The surface this nanobody covers is largely hydrophobic: a patch of beta strands bearing a tryptophan and a phenylalanine, edged by loops, short helical stretches and a leucine-rich tail. It belongs to the sulfur carrier subunit of molybdopterin synthase from Thermocladium.

The target sequence: MRIKVWFLATLFNLAGDLWINMAVPDGATINDLLQAISNIKPAVIHAVMDGERLKRDYIITVNGRDIAFLSGSMTVLREGDEVAIFPSLILS

The starting nanobody: QVQLVESGGGLVQVGGSLRLSCVVSGSIDNVISVGWYRQAPGKRREMVADIFINGNIYYAGSVKGRFTISRDNAKKTSYLQMNNVKPEDTGVYYCRLFATRMYWGQGTQVTVSS

The predicted pose of the binder on its target:
Amino acid sequence: MRIKVWFLATLFNLAGDLWINMAVPDGATINDLLQAISNIKPAVIHAVMDGERLKRDYIITVNGRDIAFLSGSMTVLREGDEVAIFPSLILS
Amino acid sequence: QVQLVESGGGLVQVGGSLRLSCVVSGSIDNVISVGWYRQAPGKRREMVADIFINGNIYYAGSVKGRFTISRDNAKKTSYLQMNNVKPEDTGVYYCRLFATRMYWGQGTQVTVSS
């Protein structure tokens, strides 16, 4: 299935692309997508991940919904989903 | 249906100023950010400025200090104030709204002449 991934704000410079299309197996999760992205955009993944966890400074949305309000990294993706990665909306 | 309409593009002299406007029509929920992007011929579309719902503002390094993004929520309008423009600012400027998906305007041409 095809997933559109957006690299917003400061991540645009690291990615070198505003967005990419990713081919992932049917039933793939956000965790699976992040692993797939790491194969082509390792600098982005290094910037936003601490080991296997998303850094608190970043948000991932699926169709505009923060995965924290879904199943987190285990959120299941569907054909044509739009995933966006961007800096946290929360200011300290 | 959501539509974004840009205005204010045109010809501007090097060192001059121009103000772009983007009016959002229709109903849209869960807006995360509004931004301005540009594309020169033969180049990819790039971020110019982006303002997130929490008030955080991001600029491309090439426009920082010269361009200002702002919003008027009552008018459902975003603005890009372009000051001290340079030849490399030439391109088509797109308004973008990030919500359940990305919504784009049709673009407005900005041409910087010497």

Residues are numbered sequentially along each chain, not by an antibody scheme. At the start, the binder's CDR2 loop lies against target Ala9 and the stretch from Phe86 into the tail, while CDR3 covers target Trp6, Leu8 and Ala84. Every structure and outcome here comes from computational prediction, not measurement. Each variant is built on the best design so far, the working design, and compared with it.

What does Tyr58Leu + Arg101Lys do to affinity? It is predicted to lower it. In CDR2, Tyr58 rests on target Ala9, Thr10 and Pro87; leucine keeps Ala9 but trades the others for Ile90. In CDR3, Lys101 settles against target Glu82, which arginine only grazes. Binder Asn54 gains hydrogen bonds to the tail, but Phe52 leaves target Ala9 and Phe86 for Ile90, and Met47 also loses Ala9. The new tail contacts seem poor compensation.

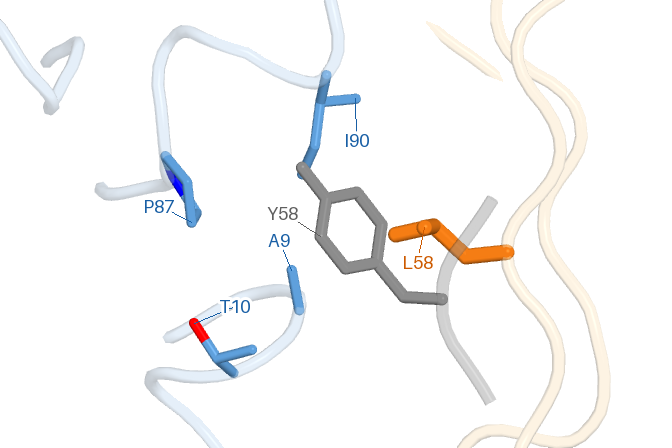
Tyr58Leu, with the old side chain in gray, the new one in orange, and target Ala9, Thr10, Pro87 and Ile90 in blue. Each close-up shows one of several predicted models, with close polar atoms joined by dashes; only those that persist from model to model count as bonds in the text.

Were the binder to carry Phe52Thr + Arg101Leu, how would it fare? Far worse, by prediction. Phe52 in CDR2 lies against target Ala9, Phe86 and Leu89, a space that small, polar threonine probably cannot fill. Leu101 also removes a positive charge near target Glu82. No reliable complex emerges to separate these effects.

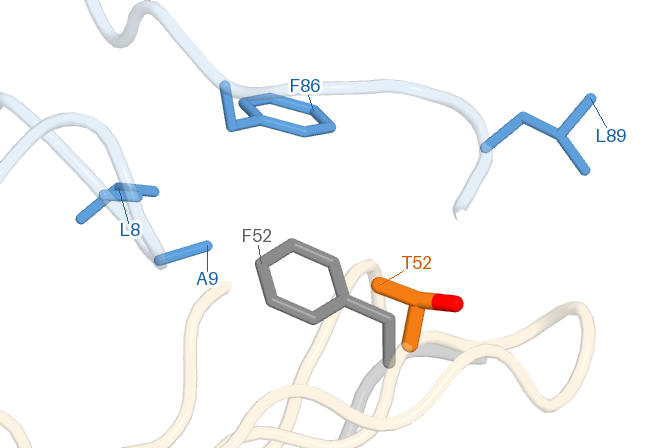
Phe52Thr beside target Leu8, Ala9, Phe86 and Leu89.

Should Asn54Val + Met102Val be avoided? Yes, predicted binding drops sharply. Asn54 in CDR2 touches target Leu89 and hydrogen-bonds to its backbone, while Met102 in CDR3 covers target Trp6 and Leu8. Valine has neither asparagine's amide nor methionine's reach, so either loss could matter, though the variant's placement is uncertain.

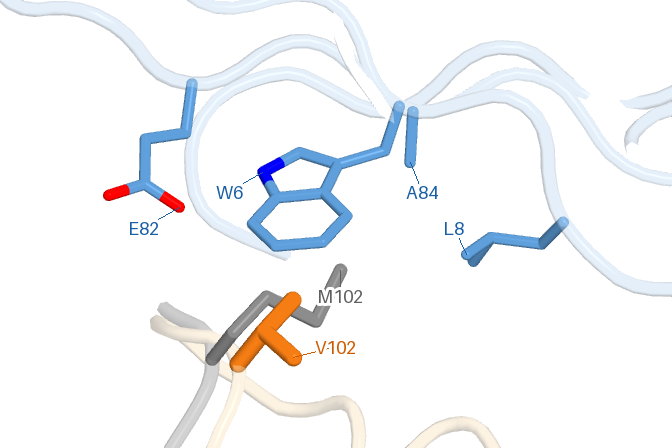
Met102Val with target Trp6, Leu8, Glu82 and Ala84.

Is Asn56Ile + Ala99Gly worth making? Probably not; binding is predicted to fall. Asn56 in CDR2 only brushes target Ser88 and Leu91, as Ala99 in CDR3 does target Asn63 and Gly64. Glycine may loosen its loop, but with no dependable structure for the variant, these faint contacts explain little.

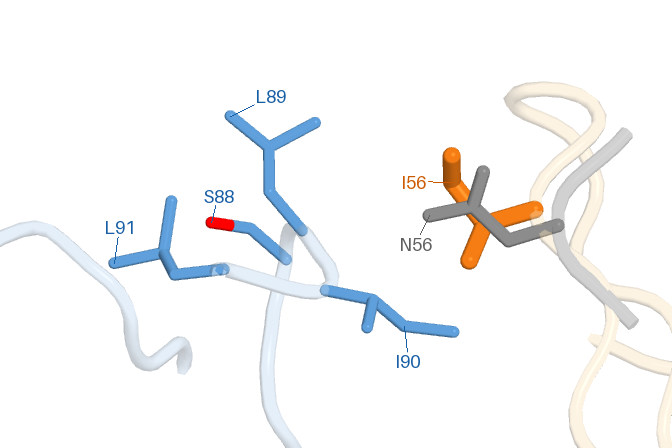
Asn56Ile near target Ser88, Leu89, Ile90 and Leu91.

Does Asn54Phe + Asn56Tyr leave binding intact? No, it severely impairs modelled binding. Aromatic rings might look well suited to the greasy tail, but phenylalanine cannot reproduce the Asn54 side chain's hydrogen bonding near target Leu89, and the rings may crowd the CDR2 turn. The binder finds no convincing position on the target.

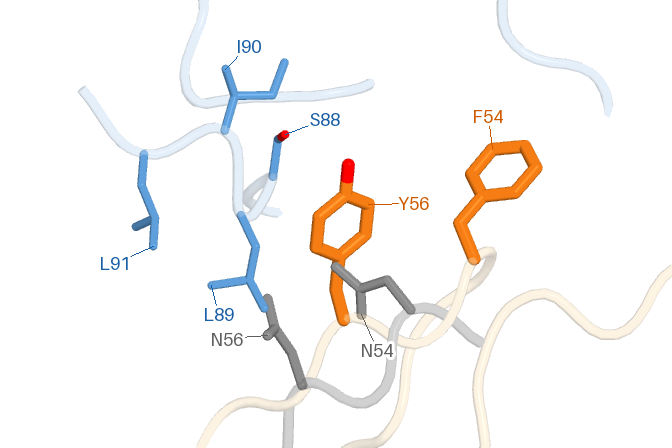
Asn54Phe + Asn56Tyr alongside target Ser88, Leu89, Ile90 and Leu91.

Does Phe98Gln + Met102Arg make a better, worse or equivalent binder? A much worse one, as computed. These CDR3 residues cover the hydrophobic patch, with Phe98 on target Leu8, Ala84 and Phe86, and Met102 on target Trp6 and Leu8. Burying an amide and a charge there is probably costly, and no credible complex results.

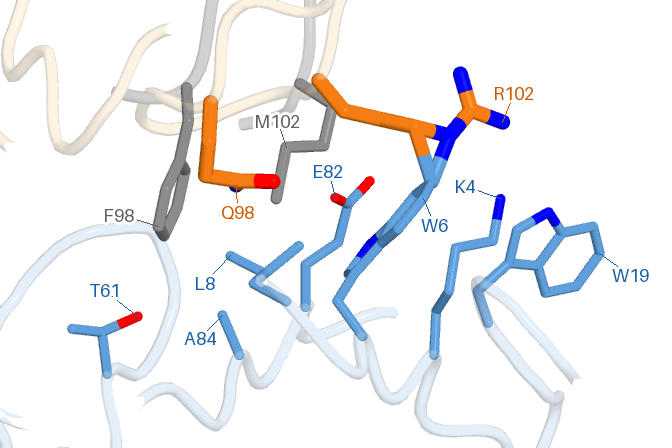
Phe98Gln + Met102Arg with target residues including Trp6, Leu8, Glu82 and Ala84.

What does Asn54Val + Thr100Tyr do to affinity? It lowers the predicted affinity greatly. Valine again removes the amide that bonds to target Leu89, while tyrosine adds bulk where CDR3 skims target Asn63 and Gly64. The variant cannot be placed reliably, so the cause stays open. The starting sequence remains the working design.

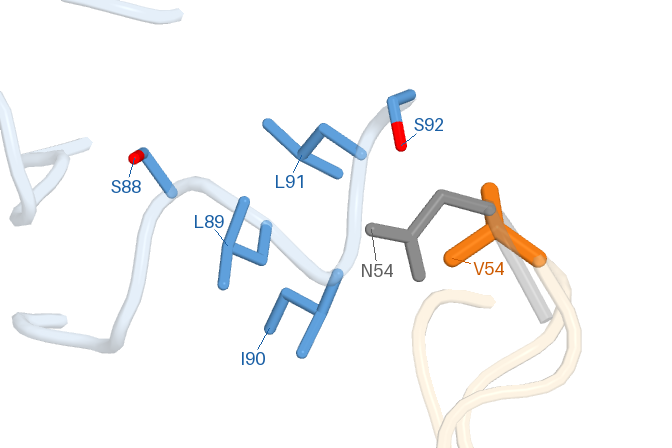
Asn54Val next to the target tail, from Ser88 to Ser92.

How would the binder fare with Ile32Leu + Asn56Asp? Better, according to the prediction, and this becomes the working design. In CDR1, Leu32 keeps isoleucine's contact with target Gly64 but loses Phe86. Where Asn56 hardly reaches the tail, Asp56 presses on target Leu89 and hydrogen-bonds to its backbone, while binder Phe52 and Asn54 release that residue. A carboxylate is a good partner for a backbone NH, which may explain the gain, though neither mutation is tested alone.

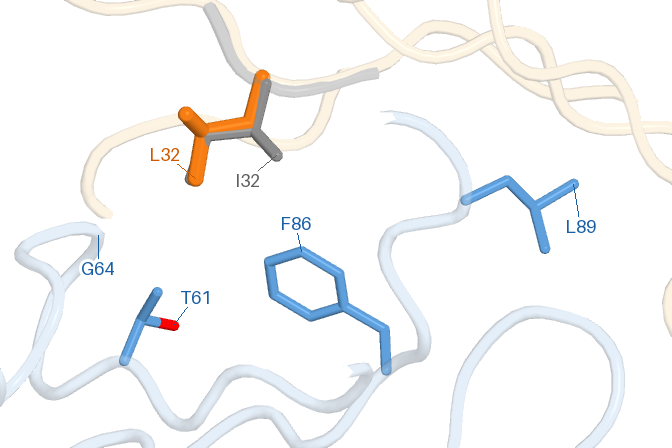
Ile32Leu among target Thr61, Gly64, Phe86 and Leu89.

Should Asn54Gln + Thr100Asn be avoided? No, it boosts predicted binding, and both mutations join the working design. Like the asparagine it replaces, Gln54 leans on target Ile90, and Asn100 stays at the fringe of target Asn63 and Gly64. Both positions remain polar and neutral, and the unchanged contacts do not explain the improvement.

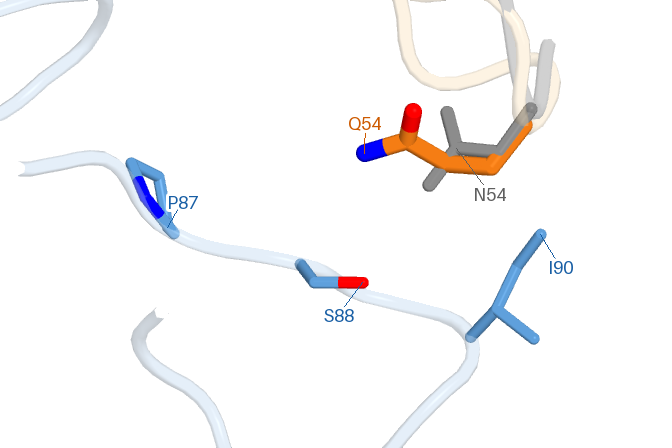
Asn54Gln beside target Pro87, Ser88 and Ile90.

Is Phe52Tyr + Gln54Phe worth adding? Probably not, as weaker binding is expected. Binder Phe52 now touches target Leu8, Ala9 and Phe86, and tyrosine retains only Phe86, perhaps because its hydroxyl suits this nonpolar spot poorly. Phe54 exchanges target Ile90 for Phe86, Ser88 and Leu91, without rescuing the pair.

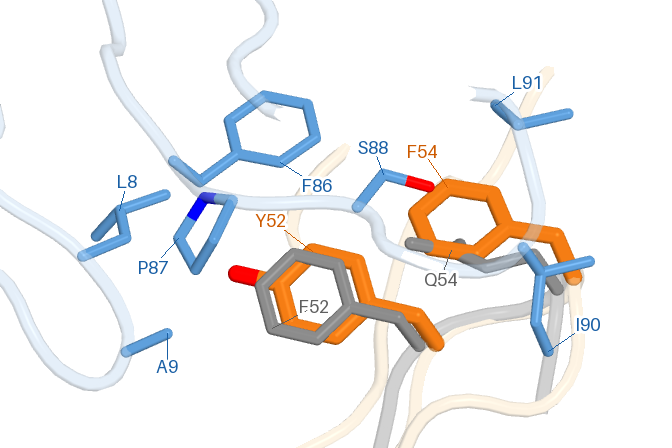
Phe52Tyr + Gln54Phe with target residues including Leu8, Ala9, Phe86, Ile90 and Leu91.

Does Tyr58Phe + Asn100Leu preserve binding? No, computed binding suffers badly. Without its hydroxyl, the ring at binder position 58 keeps target Ala9 and Pro87 but swaps Thr10 for Leu89, and binder Asp56 picks up target Ser88. Leu100 stays marginal to target Asn63 and Gly64, possibly leaving a greasy side chain exposed. Such modest shifts hardly account for so large a loss.

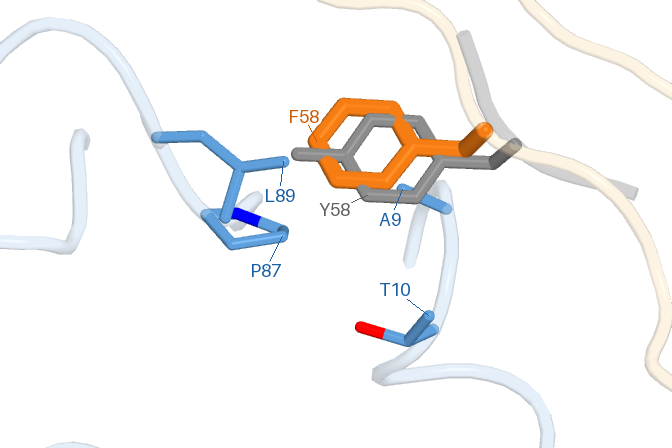
Tyr58Phe against target Ala9, Thr10, Pro87 and Leu89.

Is the binder better, worse or equivalent with Phe52Trp + Asp56Asn? Far worse, the prediction says. Tryptophan keeps target Leu8 and Phe86 but leaves Ala9 for Ile90 and Leu91. Asn56 shifts its packing from target Leu89 to Ile90 and bonds to the backbone of Leu89, Ile90 and Ser92. Meanwhile, binder Met47 loses target Ala9, and binder Tyr58 loses target Pro87. As with Tyr58Leu + Arg101Lys, a closer hold on the tail appears to come at the expense of central packing.

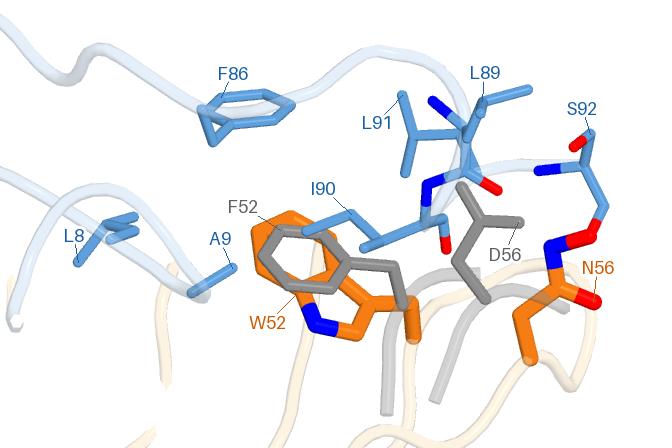
Phe52Trp + Asp56Asn with target Leu8, Ala9, Phe86 and Leu89 through Ser92.

What happens to affinity with Arg96Leu + Phe98Leu? It is predicted to fall steeply. In CDR3, Arg96 only just reaches target Leu8, whereas Phe98 spans target Leu8, Ala84 and Phe86. Leucine is hydrophobic too, but may be too small to replace the ring. With no trustworthy complex, losing the arginine could equally be responsible.

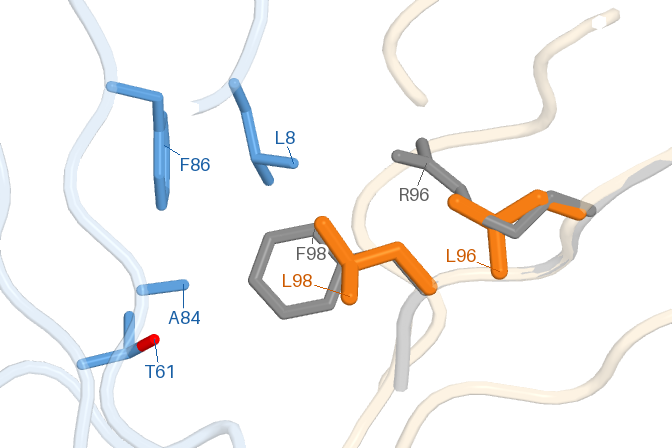
Arg96Leu + Phe98Leu laid onto the working design's pose, with target Leu8, Thr61, Ala84 and Phe86.

How would a binder carrying Phe52Arg + Tyr58Arg compare? It is expected to do much worse. The original rings flank target Ala9, with Phe52 also on target Leu8 and Phe86, and Tyr58 on target Thr10 and Pro87. Arginines bring charge to a mostly nonpolar surface, plausibly why no well-defined complex forms.

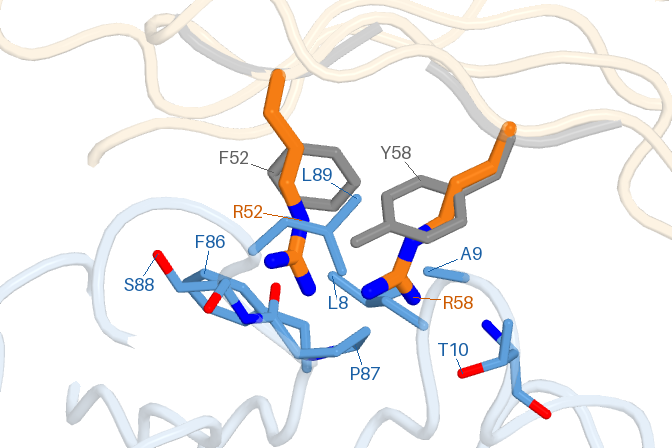
Phe52Arg + Tyr58Arg laid onto the working design's pose, near target Leu8 through Thr10 and Phe86 through Leu89.

Should Gln54Asn + Asp56Val be avoided? Yes, modelled binding drops heavily. Neither new residue holds steadily to the target, so the contacts with its Ile90 and Leu89 disappear, hydrogen bond included. Binder Phe52 also loses target Leu8, and binder Tyr58 loses target Pro87. Since Asn54 is tolerated earlier, valine's inability to hydrogen-bond through its side chain is the likelier cause, though it is not isolated.

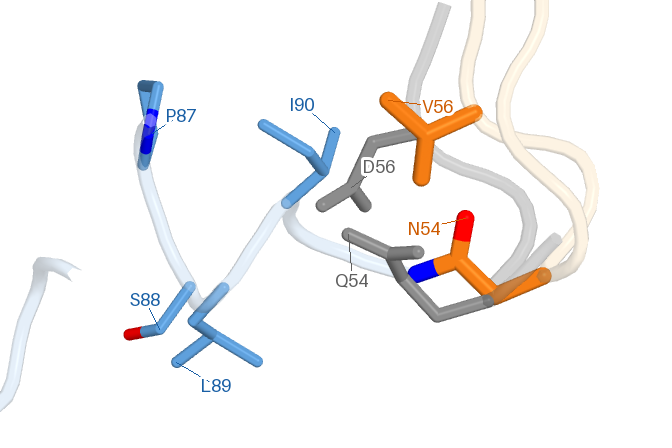
Gln54Asn + Asp56Val beside target Pro87, Ser88, Leu89 and Ile90.

Would Leu32Met + Asn100Asp be worth it? Probably not; a decline in binding is predicted. Met32 touches target Phe86 in place of Gly64, while Asp100 adds a charge that still only grazes target Asn63 and Gly64. Either the lost Gly64 contact or the unpartnered charge could contribute.

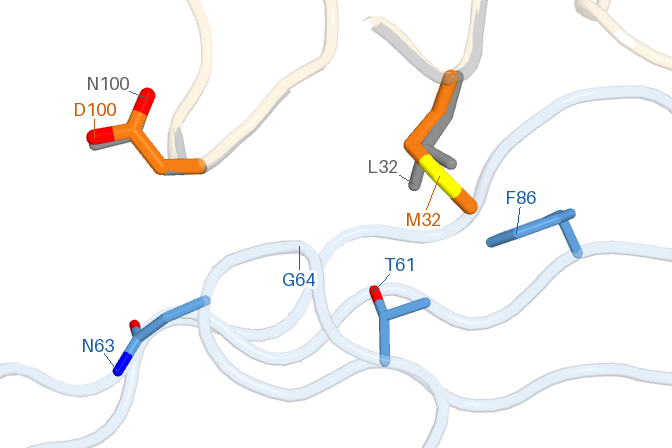
Leu32Met + Asn100Asp with target Thr61, Asn63, Gly64 and Phe86.

Does Arg96Tyr + Arg101His leave binding intact? No, it is predicted to weaken it drastically. The arginines make only glancing contact with target Leu8 and Glu82, their replacements make no lasting contact, and binder Gln54 slips off target Ile90. The arginines may support CDR3's shape or supply useful charge, but direct contacts do not explain a drop this large.

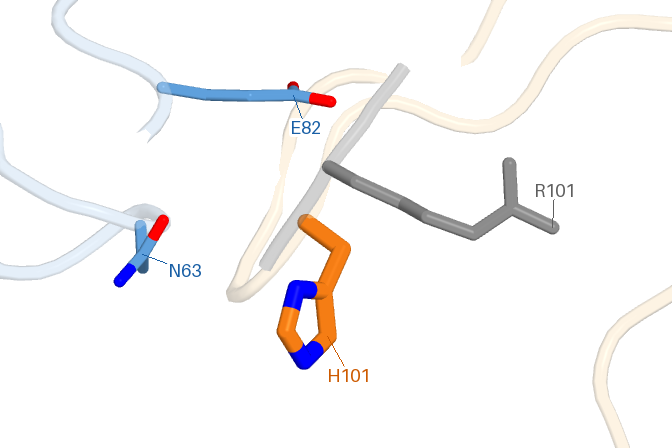
Arg101His near target Asn63 and Glu82.

The best design overall carries Ile32Leu + Asn54Gln + Asn56Asp + Thr100Asn. It is predicted to bind far better than the start, with a confidently modelled interface.

Its sequence: QVQLVESGGGLVQVGGSLRLSCVVSGSIDNVLSVGWYRQAPGKRREMVADIFIQGDIYYAGSVKGRFTISRDNAKKTSYLQMNNVKPEDTGVYYCRLFANRMYWGQGTQVTVSS

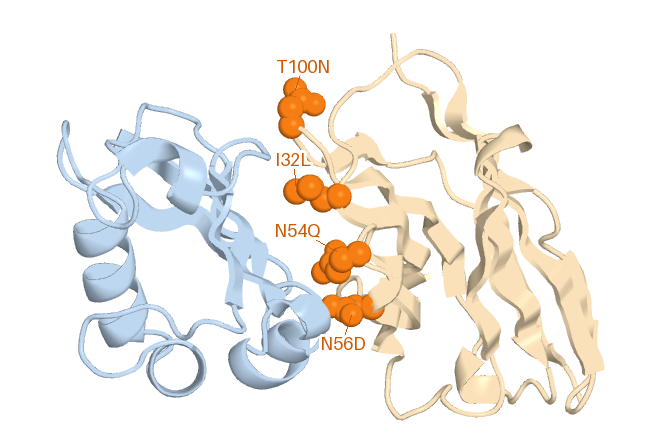
The final complex, with the target in pale blue, the binder in pale orange, and side chains that differ from the start as orange spheres.

So what does this target want from a binder? The predictions favor hydrophobic cover at the center: Phe52 on target Leu8, Ala9 and Phe86; Tyr58 on target Ala9, Thr10 and Pro87; Phe98 on target Leu8, Ala84 and Phe86; and Met102 on target Trp6 and Leu8. Every variant altering one of these fares worse, although mutations always come in pairs, so individual roles are inferred.

The framework, never varied here, extends that cover. Binder Tyr37 and Trp104 meet target Leu18, Glu46 meets target Phe12, and Met47 meets target Ala9. Binder Arg44 bonds to the backbone of target Gly16 and forms a salt bridge with its neighbor Asp17.

At the rim, the predictions mostly favor polar side chains: Asp56 to hydrogen-bond with the backbone of target Leu89, Gln54 against target Ile90, and a neutral Asn100 near target Asn63, with the hydrophobic Leu32 over target Gly64. They also favor keeping binder Arg96 and Arg101, however light their contacts look. They argue against shrinking or charging the central side chains, placing hydrophobic residues at binder positions 54, 56 and 100, and gaining tail contacts at the cost of packing around target Ala9 and Pro87.